# Side-chain swaps in a minibinder against a bacterial carbohydrate-binding domain-containing protein

Target sequence: MDVHAQAEERPRLSVRPADDFEVTGTGDHASWQRAEWVTLRRRQPEGHPYESRFKMLYSNTGLYFLMDGTDRKLTATMNEDFMDLWNEDVFEVFLWTDERYPAYFEYEISPLNRELPILIPNFGGQFLGWRPWHYERDRLTRKATSIIGGPKQSQAAIQGWRAEFFIPYQLLRPLQNVPPKPGTKWRANFYRMDHDEGRRTQWEWARVGNSFHEYERFGELLFQ

Starting binder sequence: MITLEEILMILQEAVENGKDNKSIAEVLRELIEEVEDEDIKEFVENMLEYRERKERGESREFH

All structures and binding outcomes here come from computation, not from experiment.

## Helix 3 and helix 1

Problem: The starting design is the first reference. How does p.Glu49Asp, in binder helix 3, compare?

Solution: It ranks about the same. The shorter Asp still touches target Arg131 but loses Glu's salt bridge to it, suggesting that this bridge contributes little.

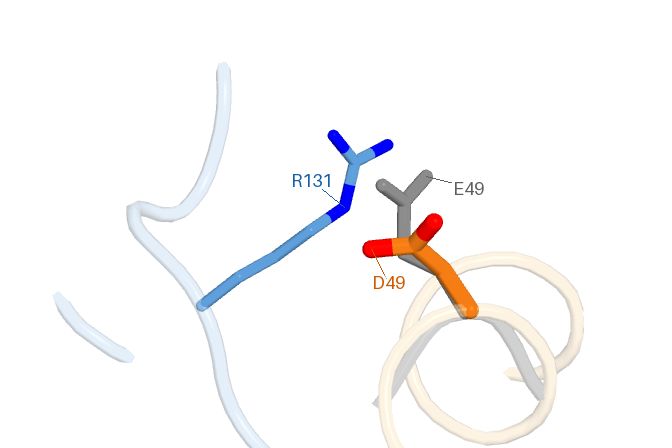
The swap p.Glu49Asp beside target Arg131, with the old side chain gray, the new one orange and the target residue blue. Here and below, any dashes link polar atoms that lie close in one sampled model; some don't hold up in repeat predictions, and the text doesn't count them.

Problem: What follows when p.Asp39Gly removes a helix 3 side chain?

Solution: The mutant scores below the reference. Asp39 forms salt bridges with target Arg139 and Arg173 and touches Pro174, whereas Gly holds no lasting contact. Neighboring binder Ile40 also leaves Pro174. Lost charge pairing and glycine's flexibility may both contribute.

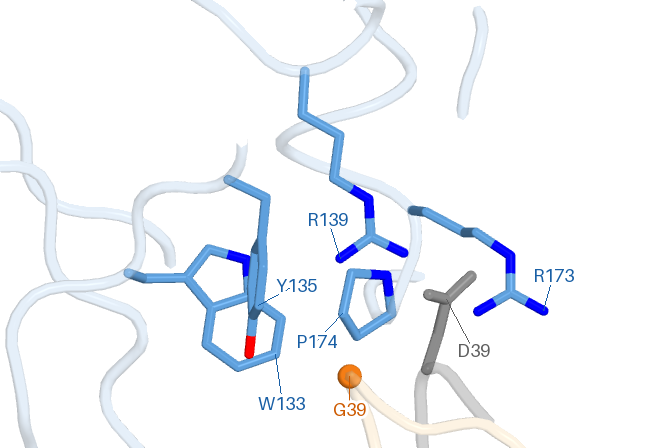
The site of p.Asp39Gly, with target Arg139, Arg173 and Pro174.

Problem: Does p.Arg51His, farther along helix 3, alter the ranking?

Solution: Not appreciably. Arg51 hydrogen-bonds to the target backbone at Phe127 and Leu128. His keeps the bond and packing at Leu128, so the Phe127 bond appears dispensable.

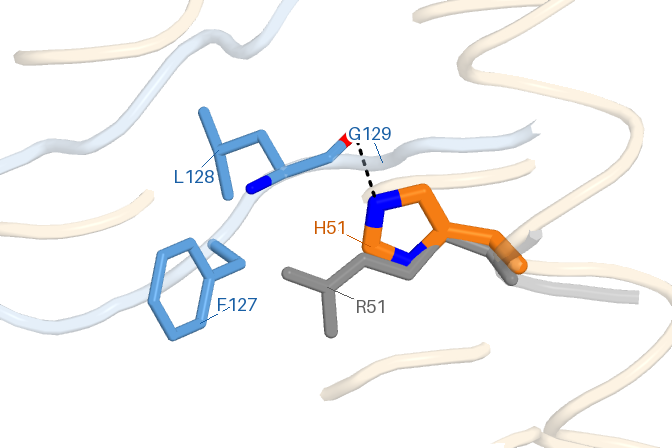
The swap p.Arg51His near target Phe127, Leu128 and Gly129.

Problem: How does p.Val15Ser/p.Asp39Gln, spanning helices 1 and 3, fare?

Solution: It is predicted to impair binding. Ser15 trades Val's packing against target Phe123 and Gln126 for a hydrogen bond to Gln126. Neutral Gln39 touches target Arg173 but forfeits both salt bridges. Either swap could be responsible.

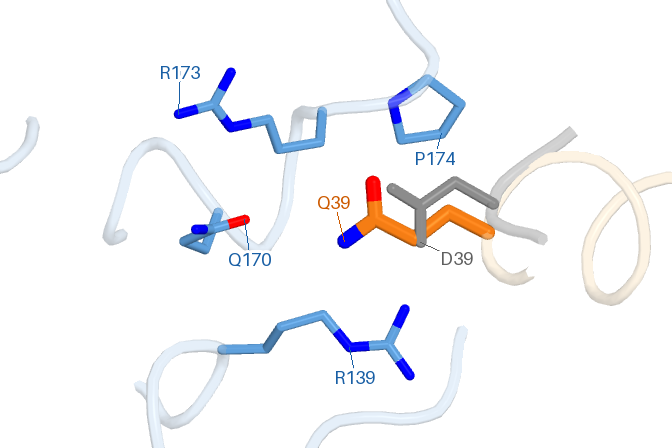
The swap p.Asp39Gln among target Arg139, Gln170, Arg173 and Pro174.

Problem: What does an aromatic ring do in helix 1, as in p.Leu8Phe?

Solution: This mutant ranks better and becomes the reference. Phe retains Leu's contacts with target Tyr101, Ala103 and Phe123 and adds Pro102. The broader ring probably fills this largely nonpolar patch more fully. Elsewhere, binder His63 gains a backbone hydrogen bond to target His213.

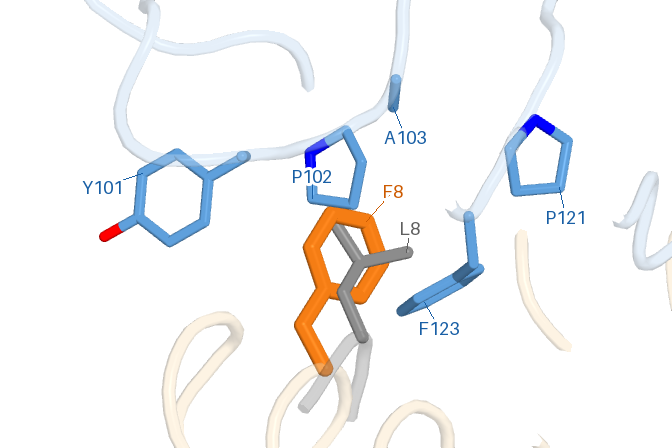
The swap p.Leu8Phe with target Tyr101, Pro102, Ala103 and Phe123.

Problem: With Phe8 in place, what comes of the helix 3 charge reversal p.Glu49Arg?

Solution: It scores level with the reference. Arg stays against target Arg131, although a salt bridge is no longer possible. As with Asp, charge pairing here seems unimportant.

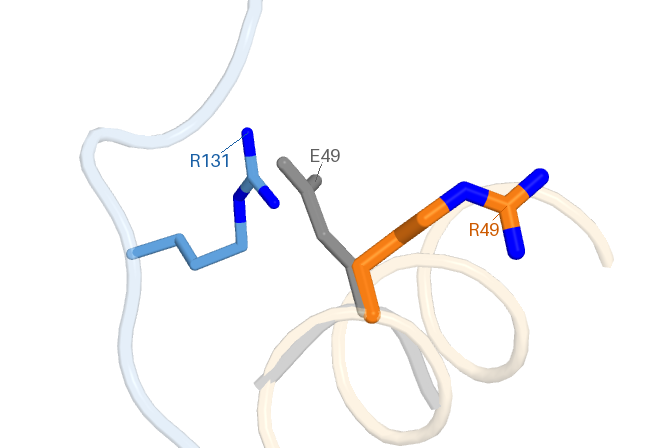
The swap p.Glu49Arg next to target Arg131.

## The helical face and the C-terminal loop

Problem: Where does p.Arg51Asn/p.Phe62Pro, in helix 3 and the following loop, rank?

Solution: It scores above the reference, and both swaps carry forward. Asn51 keeps only the hydrogen bond to the backbone of target Leu128. Pro62 preserves Phe's contacts with target Phe127, Trp130 and His213 but loses Ile120, while binder Arg60 gains a backbone hydrogen bond to Trp130. Proline may steady the loop, though neither swap is tested alone.

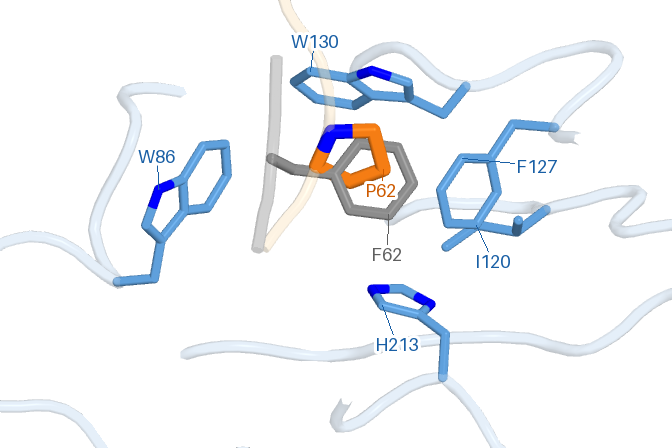
The swap p.Phe62Pro amid target Ile120, Phe127, Trp130 and His213.

Problem: What is the effect of p.Asp39Ile/p.Asn46His, both in helix 3?

Solution: Predicted binding is essentially unchanged. Ile39 gives up the salt bridges but lies against target Arg173 and Pro174, and His46 keeps target Arg131 while losing Trp133. Binder Asp37 now pairs with Arg173, which, along with Ile's nonpolar packing, may offset the losses.

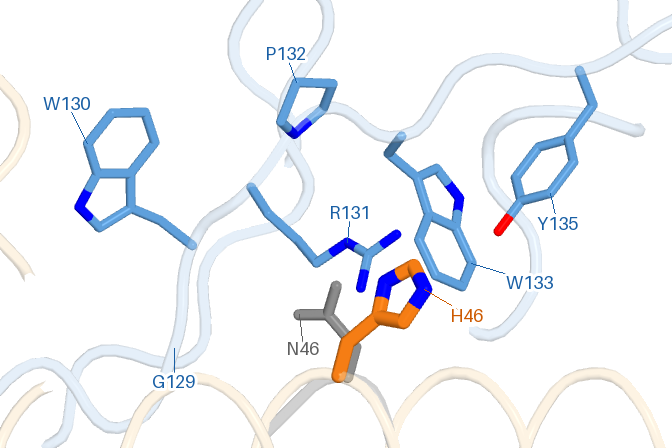
The swap p.Asn46His alongside target Arg131 and Trp133.

Problem: Does trimming a helix 1 side chain with p.Gln12Ala matter?

Solution: The ranking hardly moves. Ala touches target Phe123 as Gln does, so the amide seems unnecessary.

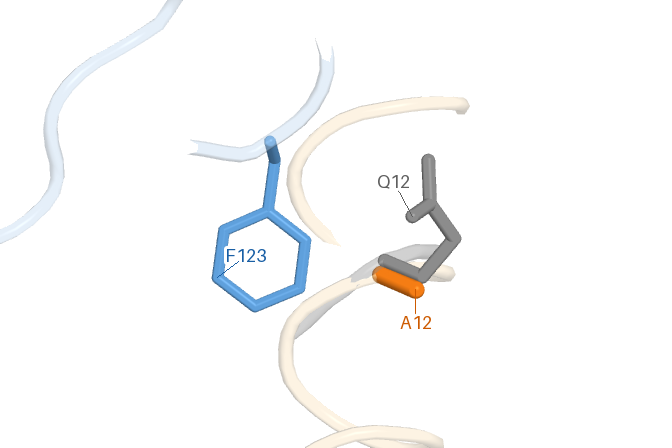
The swap p.Gln12Ala beside target Phe123.

Problem: How does p.Ile24Gly/p.Arg53Met, in helices 2 and 3, compare?

Solution: It ranks worse. Met53 rests against target Arg131 and removes a nearby positive charge, which looks favorable, but Gly24 loses Ile's contact with target Leu128. That gap, or a loosened helix 2, may outweigh any relief of repulsion, though the effects cannot be separated.

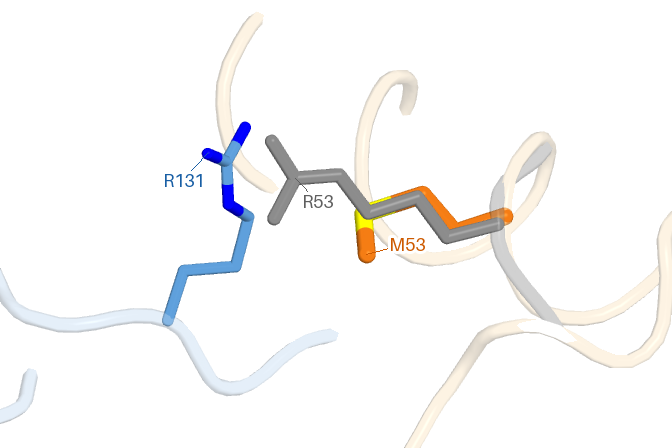
The swap p.Arg53Met near target Arg131.

Problem: What happens when p.Pro62Leu/p.His63Tyr enlarges the end of the binder's loop?

Solution: The mutant roughly ties with the reference. Leu62 adds contacts with target Trp86 and Ile120, and Tyr63 reaches target Arg200 and hydrogen-bonds to Gln202. Binder Ile24, however, leaves target Leu128. Wider contact in the loop brings no net gain.

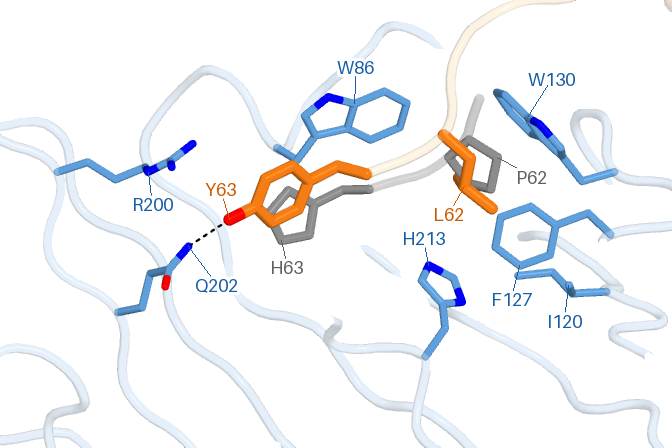
The swaps p.Pro62Leu/p.His63Tyr with target Trp86, Ile120, Arg200 and Gln202.

Problem: Where does p.Val15Glu/p.Glu42Leu, in helices 1 and 3, land?

Solution: It scores on a par with the reference. Val15 meets target Phe123, Gln126 and Leu128, whereas Glu only grazes Gln126. Leu42 stays on target Trp133 but cannot form Glu's salt bridge to Arg139. Despite some new contacts from binder Leu4 and Glu5, it is unclear why these losses are tolerated.

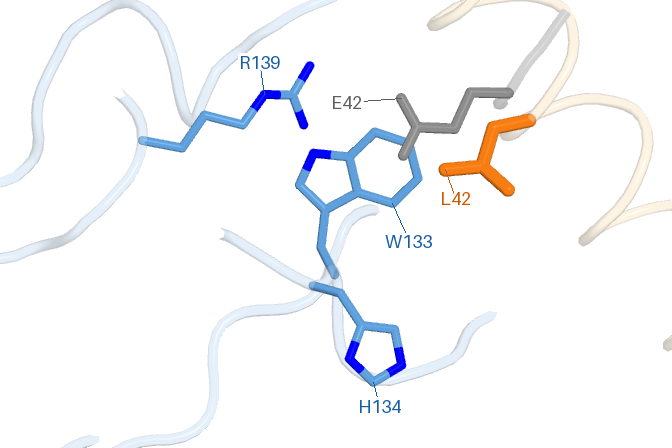
The swap p.Glu42Leu by target Trp133, His134 and Arg139.

Problem: How do phenyl rings in helix 3 and the loop, p.Asn51Phe/p.His63Phe, affect the design?

Solution: Together they are predicted to impair binding. Phe51 touches target Leu128, but its ring cannot hydrogen-bond to that backbone as Arg, His and Asn do. Phe63 adds target Arg200 and Gln202, while binder Leu11 loses target Phe123 and Leu128. The missing hydrogen bond is a plausible but unproven cause.

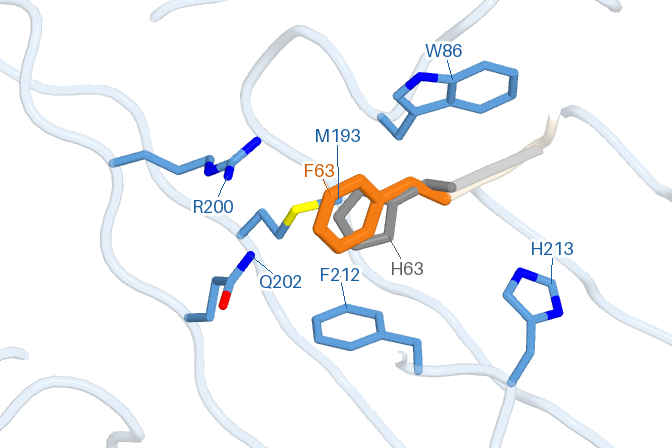
The swap p.His63Phe among target Trp86, Met193, Arg200, Gln202 and Phe212.

Problem: What does p.Ile24Tyr/p.His63Met do in helix 2 and the loop?

Solution: It leaves the ranking much as it is. Tyr24 extends beyond target Leu128 to Phe123 and Gln126, but binder Leu11 and Val15 each lose part of that patch, so packing may simply be redistributed. Met63 keeps target Trp86 and Met193 and drops Phe212.

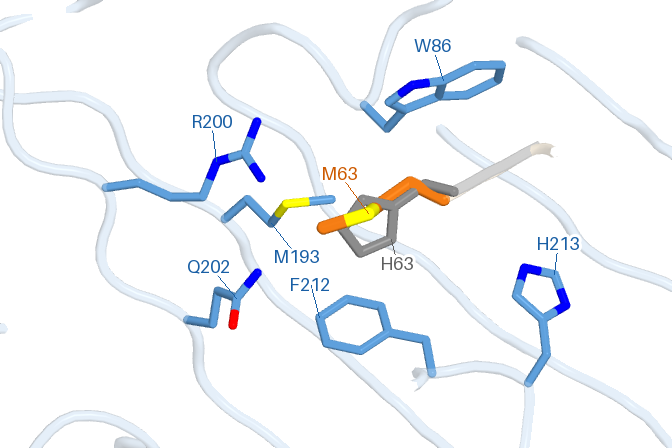
The swap p.His63Met with target Trp86, Met193 and Phe212.

## Around target Arg139 and Arg173

Problem: Does neutralizing a helix 3 acid with p.Glu42Gln make a difference?

Solution: The mutant scores about the same. Gln keeps the contact with target Trp133 and loses the salt bridge to Arg139. Like Leu42, it suggests that this charge is optional.

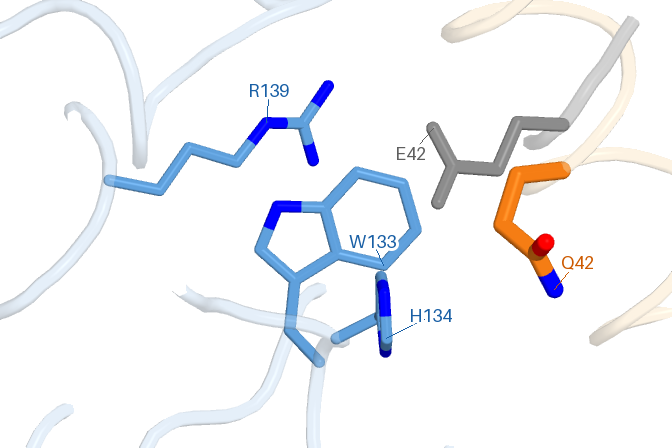
The swap p.Glu42Gln near target Trp133, His134 and Arg139.

Problem: How does the nearby p.Asp39Gln fare as a single swap?

Solution: It ranks worse than the reference. Gln touches target Arg139, Arg173 and Pro174 without Asp's salt bridges, and binder Phe43 slips off Pro174. Packing by a flexible polar side chain apparently cannot repay the lost charge.

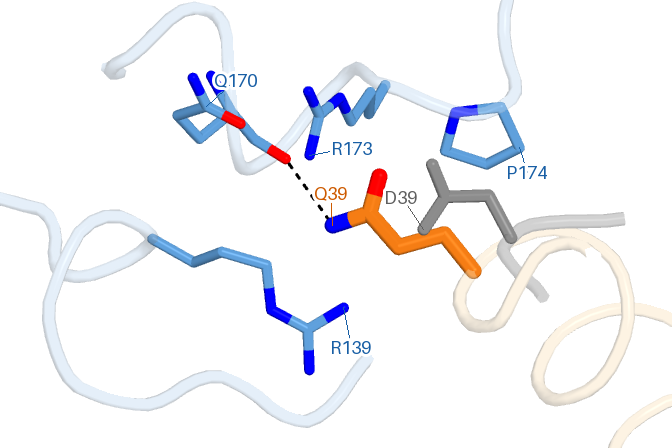
The site of p.Asp39Gln, with target Arg139, Arg173 and Pro174.

Problem: What about p.Asp39Tyr at the same position?

Solution: It is predicted to improve binding and becomes the reference. Tyr also loses the salt bridges and meets the same target residues as Gln, while binder Glu42 gains target Tyr135. The difference may lie in the broad, rigid ring, a shape well suited to lying against arginine and proline.

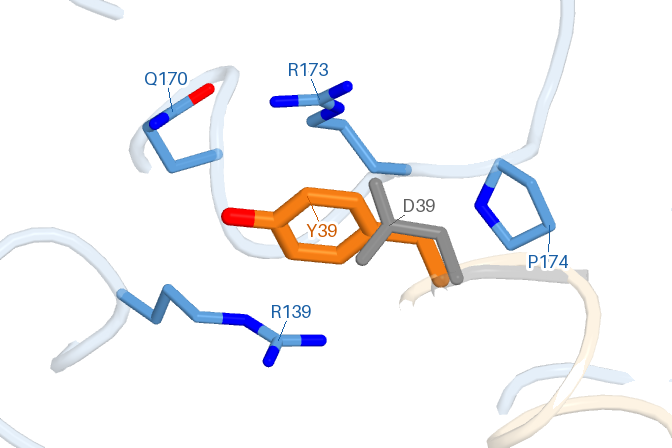
The swap p.Asp39Tyr beside target Arg139, Arg173 and Pro174.

## The loop beside target Phe127 and Trp130

Problem: With Tyr39 in place, how does p.Glu61Asp in the binder's loop compare?

Solution: It ranks about even. Glu61 only brushes target Trp86 and Trp130, whereas the shorter Asp rests on Phe127. Binder Asn46 gains hydrogen bonds to the target backbone, but binder Ile24, Phe43 and Arg60 lose contacts, so the changes may cancel.

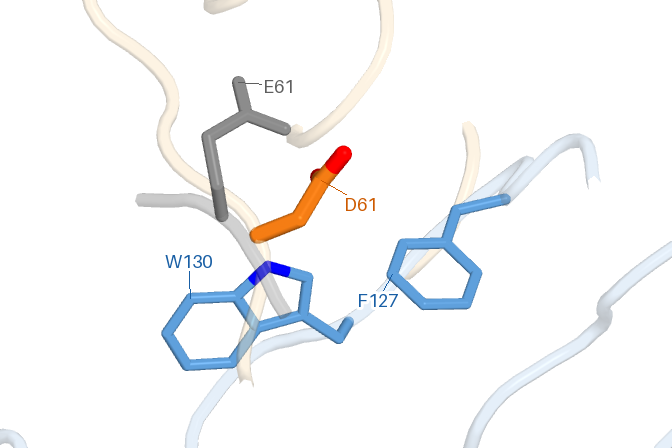
The swap p.Glu61Asp with target Phe127 and Trp130.

## The whole interface

The best design carries p.Leu8Phe/p.Asp39Tyr/p.Arg51Asn/p.Phe62Pro. It ranks far better than the start, and its interface is predicted with confidence.

Final binder sequence: MITLEEIFMILQEAVENGKDNKSIAEVLRELIEEVEDEYIKEFVENMLEYNERKERGESREPH

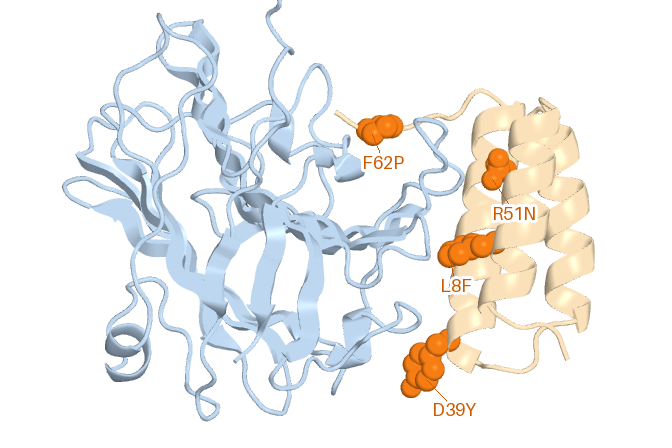
The final complex, with the target pale blue, the binder pale orange and side chains that differ from the start as orange spheres.

The predictions favor aromatic rings at two binder positions: Phe8 against target Tyr101, Pro102, Ala103 and Phe123, and Tyr39 against target Arg139, Arg173 and Pro174. They also favor Asn51 together with Pro62, which combines a hydrogen bond to the backbone of target Leu128 with compact packing near Trp130. Binder Phe43, Met47 and Tyr50 supply further modelled packing, and Arg60 pairs with target Asp84, though none of these is varied.

Binder positions 12, 42, 49 and 61 tolerate the swaps tried, and extra contacts at 63 bring no evident benefit. The predictions argue against Gly or Gln at 39, which seems to need either a negative charge or substantial nonpolar surface. Less firmly, since the evidence comes from paired swaps, they favor keeping a bulky side chain at 24 and a hydrogen-bond donor at 51.